Side-chain replacements in a minibinder against a PAS fold-3 protein

The target is a PAS fold-3 domain-containing protein from Methylobacterium oxalidis.

Target sequence: MLLRALNKAVTEAEAKLAALDKSQGIIEFDLDGNILTANANFLAILVYTLADIQGAHHSRFVEVAHRDSAEYADFWAKLRHGEYQSGRYKRVASDGREIWIRASYNPVRDRSGKPCKVVTFATDFFLGSAPAQPLAGEALEQAGCVAIEVAKSLGL

Starting minibinder: SSYAERVFEVFLKMENEPNFEENVKQYIRILSKEQKEELKELLKKPETPEEKEKMKEVLKLLQ

Predicted starting complex, target first:
């Protein structure tokens, strides 16, 4: 194993994640649904500031009637079990307006193979992703291959 | 509402904080040229002195 080969793979993976950060809403949760981090894209989709989400739970984005439902509990139970969830979701913005997102919730596994957090990619369903400068075609193709390997190792 | 309008609303909600400039730059970096132009027009709408001063700071970062 060559240290230079490992460093190159890590640098490329970081570049690919930086590109996704510009084009996708990204938000991470622990297995209890507490918010760990969120990027500017996600915050803008639902019109939250960073201060708004400190210490918040995913249910803040969910209409009140759904928060106590069996369906919502099942959604988190599946994520804790390591099962991906994806689809169209109705979410509630900071001022109460309803916004539809297209999202994938991806359990990530630790070194022992157990789920440890959930990484979520989201776009506004009607507007699509936030615009970003596209990657060059060759760089994007290589980034896709490495991102797939990183996602598999992280449970994405 | 448009994506630029949502970003503008986020800026209106931001408190004065030590990382204000850095946070604003994160949103600006993801906007297209058209969205930045829309945002420049939105930055003209606030009427209170406090909001105007905040929007002047944002406008400088758009340059």
């Amino acid at each position: 194993m060559l240290l230079r080969a490992l460093n190159k793979a890590v640098t490329e993976a970081e570049a690919k994640l930086a590109a996704l950060d510009k084009s996708q809403g990204i938000i991470e949760f622990d297995l209890d649904g507490n918010i760990l981090t969120a990027n500017a894209n996600f915050l803008a989709i639902l019109v939250y500031t960073l201060a708004d989400i400190q210490g918040a739970h995913h249910s803040r984005f969910v209409e009140v009637a759904h928060r106590d439902s069996a369906e919502y509990a099942d959604f988190w139970a599946k994520l804790r079990h390591g099962e991906y969830q994806s689809g169209r979701y109705k979410r509630v913005a900071s001022d109460g307006r309803e916004i539809w997102i297209r999202a994938s919730y991806n359990p990530v596994r630790d070194r022992s193979g157990k789920p440890c957090k959930v990484v979520t990619f989201a776009t506004d369903f009607f507007l699509g992703s936030a615009p970003a400068q596209p990657l060059a075609g060759e760089a994007l193709e290589q980034a896709g291959c490495v991102a797939i390997e990183v996602a598999k190792s992280l449970g994405l | 509402s448009s994506y630029a309008e949502r970003v503008f609303e986020v800026f209106l909600k931001m408190e004065n904080e030590p990382n204000f400039e850095e946070n604003v730059k994160q949103y600006i970096r993801i906007l297209s040229k058209e969205q930045k132009e829309e945002l420049k027009e939105l930055l003209k709408k606030p009427e209170t002195p406090e909001e105007k001063e905040k929007m002047k700071e944002v406008l400088k970062l758009l340059q």

Nothing here is measured in the laboratory; all structures and effects on binding are computational predictions.

The first design puts alanine in place of Val7, leucine in place of Glu9 and arginine in place of Lys13, all in the binder's first helix. Val7 grazes the target's Ala44. Glu9 rests on the target's Val47 and forms a salt bridge with Arg97, close to the like-charged Asp95. Lys13 pairs with the target's Asp52 and hydrogen-bonds to Ser94. Predicted affinity decreases sharply relative to the starting binder, which remains the current lead. No reliable bound arrangement emerges, and the three effects cannot be separated.

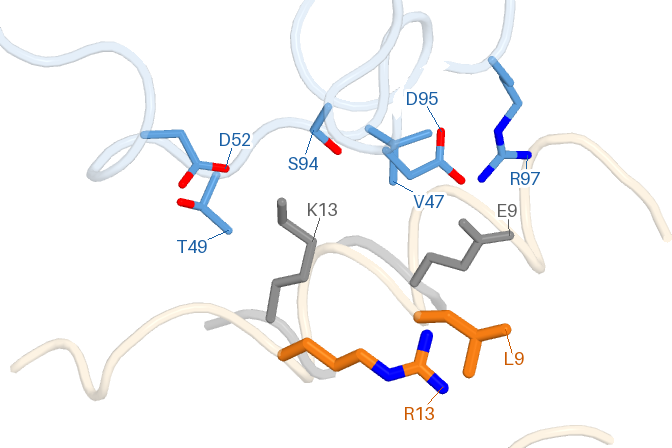
Leu9 and Arg13 laid onto the lead's pose near target Val47, Asp52 and Arg97, with old side chains gray, new ones orange and target residues blue. Each close-up shows one of several predicted models, with close polar atoms joined by dashes; the text follows the consensus of the predictions, so the two can differ.

Next comes proline alone in place of the binder's Glu9, the partner of target Val47 and Arg97. Predicted affinity goes far down, and the binder cannot be placed with confidence. Proline lacks a backbone amide hydrogen, so it probably distorts this helix.

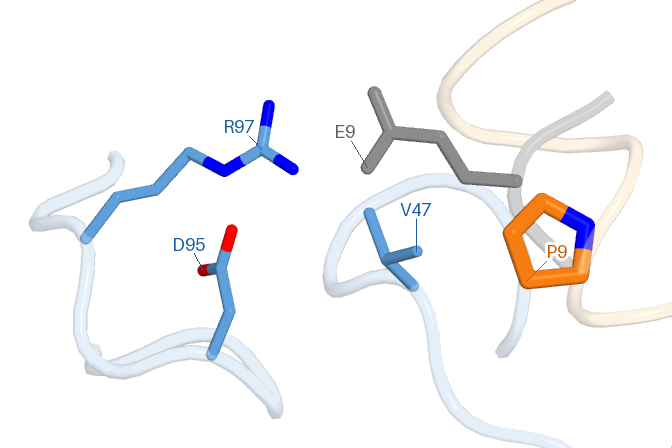
Proline in place of Glu9, laid onto the lead's pose near target Val47, Asp95 and Arg97.

Another design has methionine in place of Arg6, aspartate in place of Lys13 and tyrosine in place of Leu31. Arg6, in the first helix, lies against the target's Ile45 and Val47, hydrogen-bonds to the Ile45 backbone and forms a salt bridge with Asp124. Lys13 pairs with target Asp52, while Leu31, in a loop, has no lasting contact. Under these replacements, modelled affinity moves steeply downward, leaving no dependable pose. Losing both salt bridges and setting an acid opposite Asp52 are plausible causes.

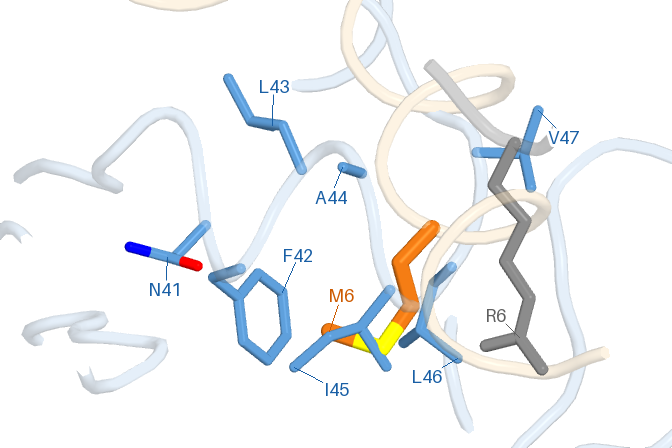
Methionine in place of Arg6, laid onto the lead's pose near target Ala44, Ile45 and Val47.

Now take only tryptophan in place of the binder's Arg6, which reaches target Ile45, Val47 and Asp124. According to the structural model, this greatly decreases binding, and the complex is uncertain. A bulky ring apparently cannot stand in for a flexible chain with a positive tip.

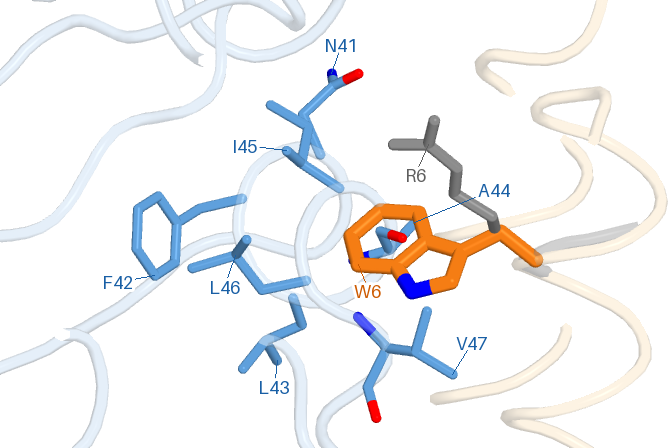
Tryptophan in place of Arg6, laid onto the lead's pose near target Ala44, Ile45 and Val47.

The following design has lysine in place of Ser32, a binder loop residue without a stable target contact. Computed affinity decreases heavily relative to the current lead, and no trustworthy pose is found. The contacts do not explain this.

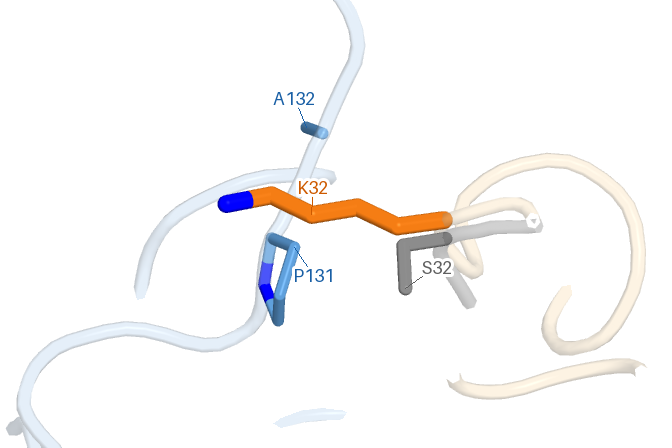
Lysine in place of Ser32, laid onto the lead's pose near target Pro131 and Ala132.

Consider lysine in place of Glu9, tyrosine in place of Lys13 and isoleucine in place of Gln35. Glu9 and Lys13 pair with the target's Arg97 and Asp52 respectively; Gln35, in the binder's third helix, has no regular partner. Predicted affinity goes down a long way, with no clear binding geometry. Lys9 may be repelled by Arg97, and Tyr13 has no charge to offer Asp52, but neither is tested alone.

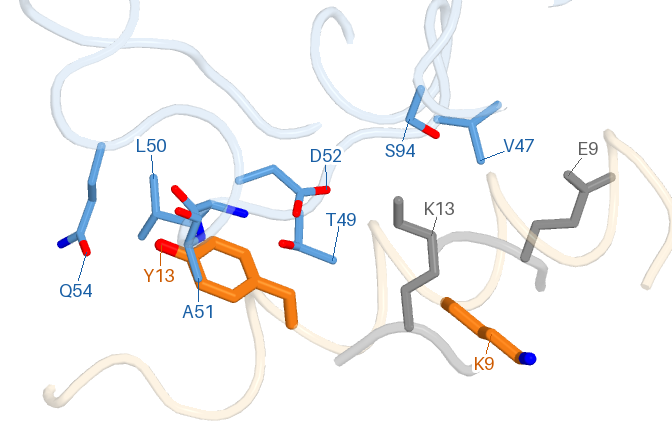
Lys9 and Tyr13 laid onto the lead's pose near target Val47, Thr49, Asp52 and Ser94.

The next design combines glutamate in place of Arg6, lysine in place of Met14 and phenylalanine in place of Leu31. Arg6 bridges to the target's Asp124, Met14 in the first helix brushes its Thr49, and Leu31 makes no consistent contact. Modelled affinity moves far downward, and the pose is unresolved. Reversing a charge that faces Asp124 is a likely contributor.

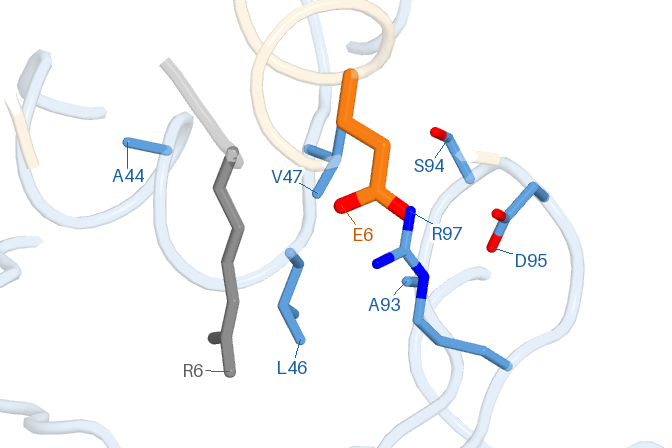
Glutamate in place of Arg6, laid onto the lead's pose near target Ala44, Val47, Asp95 and Arg97.

Near the start of the binder's first helix, aspartate goes in place of Tyr3, which hydrogen-bonds to the side chain and backbone of target Asn41 and leans on Ala44. In the structural model, binding decreases greatly and no convincing complex forms. A short, charged group is probably a poor substitute for a ring covering this surface.

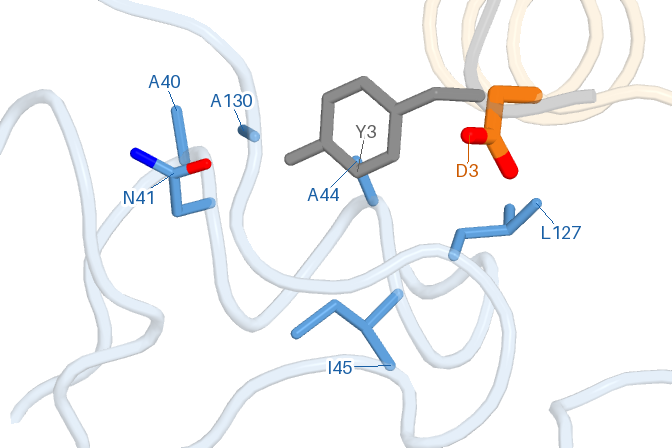
Aspartate in place of Tyr3, laid onto the lead's pose near target Asn41, Ala44 and Ile45.

In the binder's second helix, we turn to glutamine in place of Asn23, which has no persistent target contact. Predicted affinity increases greatly, and this design becomes the current lead. Gln23 reaches the target's Leu50, presumably thanks to its extra methylene group.

The first helix also resettles. Binder Arg6 gains packing on target Ala44, and binder Val10 on target Thr49. Tyr3 gains a hydrogen bond to the backbone of target Gly128 but gives up one to Asn41 and its packing on Ala44, while Lys13 loses its bond to target Ser94. The benefit may therefore extend beyond the new side chain.

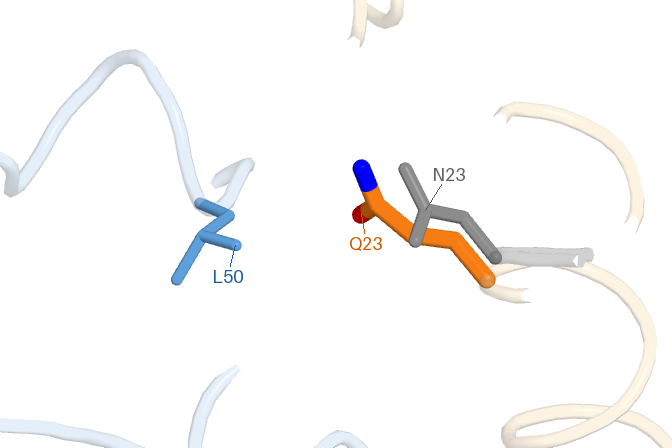
Glutamine in place of Asn23, with target Leu50.

With Gln23 retained, the next design has methionine in place of Glu9, isoleucine in place of Glu15 and isoleucine in place of Leu62. Glu9 still sits among target Val47, Asp95 and Arg97; Glu15 in a loop and Leu62 in the fourth helix have no steady partners. Predicted affinity goes up, and all three replacements enter the current lead.

Met9 keeps the Val47 contact, shedding both the salt bridge and the nearby like charge, and neither isoleucine engages the target. Packing is lost between binder Val10 and target Thr49, binder Tyr27 and target Leu43, and binder Ser32 and target Pro131. A neutral, flexible chain may suit a hydrophobic spot flanked by both charges, though the gain belongs to the set as a whole.

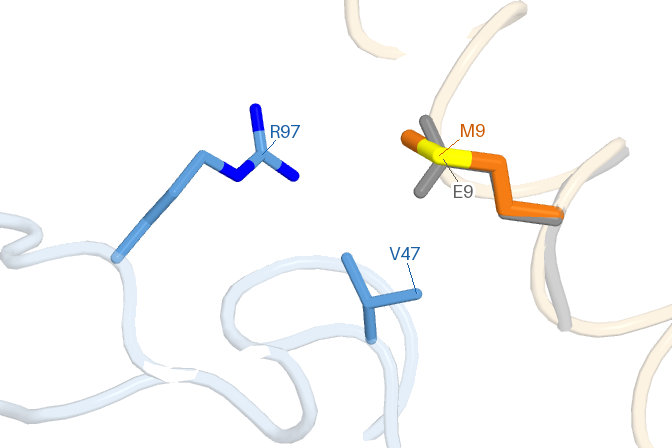
Methionine in place of Glu9, with target Val47 and Arg97.

We then examine phenylalanine in place of Tyr3, glutamate in place of Met9 and asparagine in place of Ile30. In this lead, Tyr3 hydrogen-bonds to target Asn41 and touches Ala44 and Ala130. Met9 lies on target Val47, and Ile30, in the second helix, meets target Lys22, Ala40 and Asn41. Computed affinity moves sharply downward, so the lead stands.

Phe3 packs against the target's Asn41, Ala44 and Ile45, Glu9 regains its charged neighbours, and Asn30 loses Ala40. Elsewhere, binder Arg6 picks up target Ile99 and binder Tyr27 picks up target Leu43. Poorer nonpolar cover at positions 9 and 30 could be responsible, but this design cannot assign the loss.

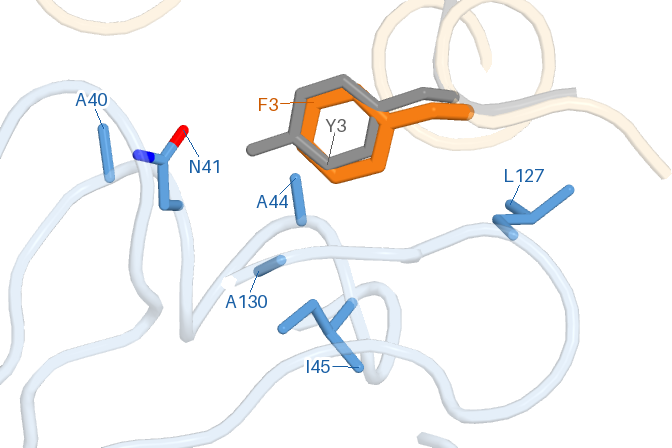
Phenylalanine in place of Tyr3, with target Asn41, Ala44, Ile45 and Ala130.

The next replacement is glutamine in place of the binder's Lys13, which now rests on target Thr49 and pairs with Asp52. According to the model, binding decreases greatly, and no firm pose remains. Glutamine is polar but neutral, suggesting that the charge matters. Arginine also fared poorly here, alongside other replacements, so charge may not be sufficient.

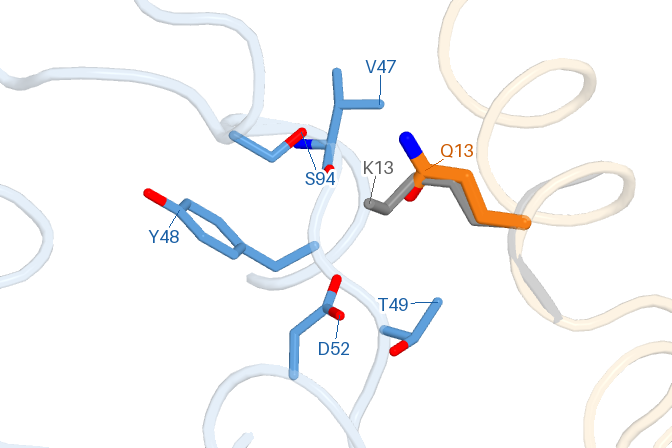
Glutamine in place of Lys13, laid onto the lead's pose near target Thr49, Asp52 and Ser94.

In the loop after the binder's first helix, leucine goes in place of Glu17, which only skims target Thr49 and Ala51. Predicted affinity decreases steeply relative to the current lead. Leu17 keeps a faint contact with Ala51, and binder Met14 loses its packing on Thr49. These small shifts hardly account for so large a drop.

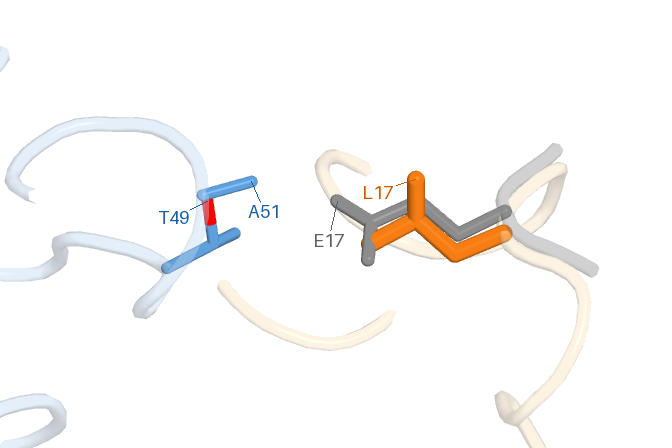
Leucine in place of Glu17, with target Thr49 and Ala51.

Another design has alanine in place of Pro46, a binder loop residue away from the target. Predicted affinity stays about the same, and the lead is kept. Alanine makes no contact either, which probably explains the tolerance.

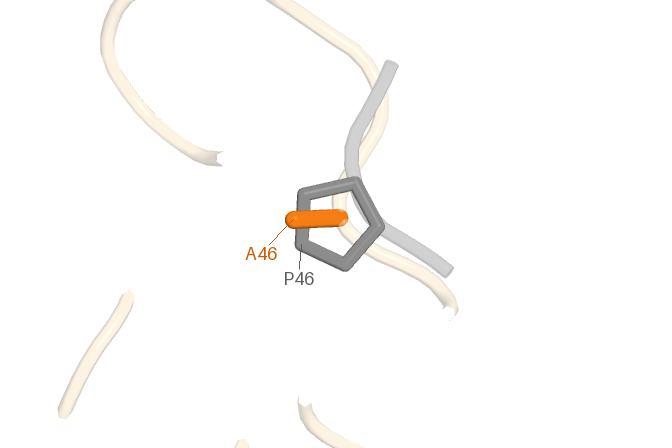
Alanine in place of Pro46, with no target residue near enough to draw.

In the binder's third helix, glutamate goes in place of Lys33, which has no stable target partner. Modelled affinity essentially does not move, and the replacement is not carried forward. Glu33 likewise stays clear, so the reversed charge presumably has little to act on.

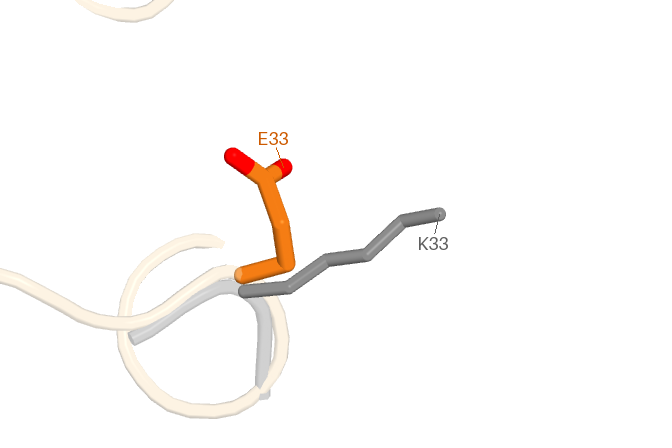
Glutamate in place of Lys33, with no target residue near enough to draw.

Now consider glutamate in place of Ser1, leucine in place of Arg6 and valine in place of Tyr27. Ser1, at the binder's amino terminus, hydrogen-bonds to target Arg97. Arg6 lies across target Ala44, Ile45 and Val47 and bridges to Asp124, while Tyr27, in the second helix, covers target Ala40 and Ala44. The structural model has binding decrease greatly, without a credible pose. Leucine cannot make arginine's polar bonds and valine lacks tyrosine's reach, so either may contribute.

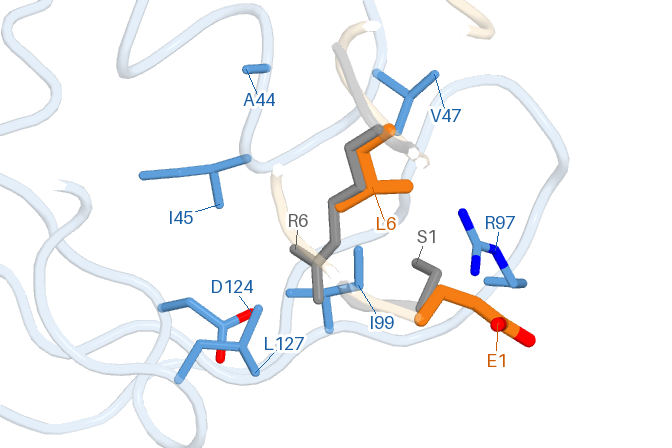
Glu1 and Leu6 laid onto the lead's pose near target Ile45, Val47, Arg97 and Asp124.

The next design has only phenylalanine in place of the binder's Tyr3, which hydrogen-bonds to target Asn41 and touches Ala44 and Ala130. Predicted affinity increases, making this the current lead. Phe3 packs on Asn41 and Ala44 without the hydrogen bond or the Ala130 contact. Together with the aspartate result, this suggests that the ring matters and the hydroxyl is dispensable. It also points to Glu9, Asn30 or both as the trouble in the earlier design containing Phe3.

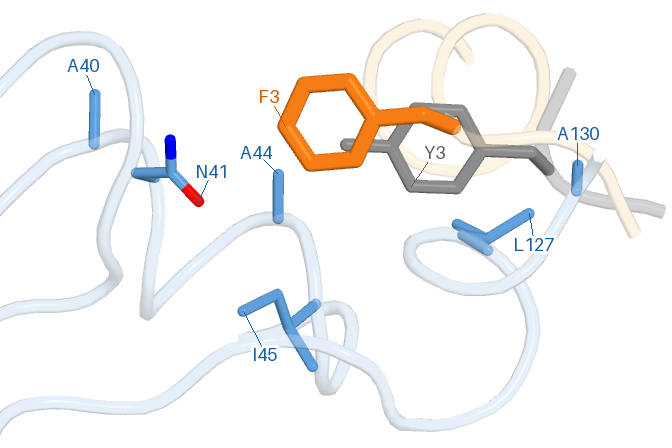
Phenylalanine in place of Tyr3, with target Asn41, Ala44, Ile45 and Ala130.

This is the best design overall, carrying Phe3, Met9, Ile15, Gln23 and Ile62. Its interface is modelled with confidence, and its predicted affinity is far above that of the starting binder.

Final minibinder: SSFAERVFMVFLKMINEPNFEEQVKQYIRILSKEQKEELKELLKKPETPEEKEKMKEVLKLIQ

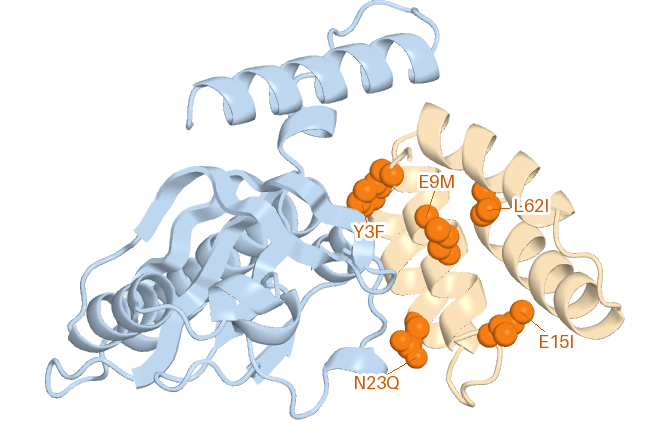
The whole final complex, with the target pale blue, the binder pale orange and side chains that differ from the start as orange spheres.

For this target, the predictions favor nonpolar cover over the stretch from Ala40 to Val47, with positive charges reaching nearby aspartates. On the binder, that means phenylalanine at position 3 against target Asn41 and Ala44, and Met9 and Val10 against target Val47. Tyr27 and Ile30 cover target Ala40 and its neighbours, and Ser1 bonds to target Arg97, although none of these three is varied alone. Position 6 favors arginine, which combines packing, a backbone hydrogen bond to target Ile45 and a salt bridge with Asp124. Position 13 favors lysine facing target Asp52. Glutamine is preferred over asparagine at 23, even though its contact with target Leu50 is not evident in the final complex.

The predictions argue against replacing the binder's Arg6 or Lys13, and against aspartate at 3 or proline at 9. Binder positions 33 and 46 tolerate the replacements tried, but leucine at 17 and lysine at 32 are both costly, so having little contact with the target does not make a position safe to change.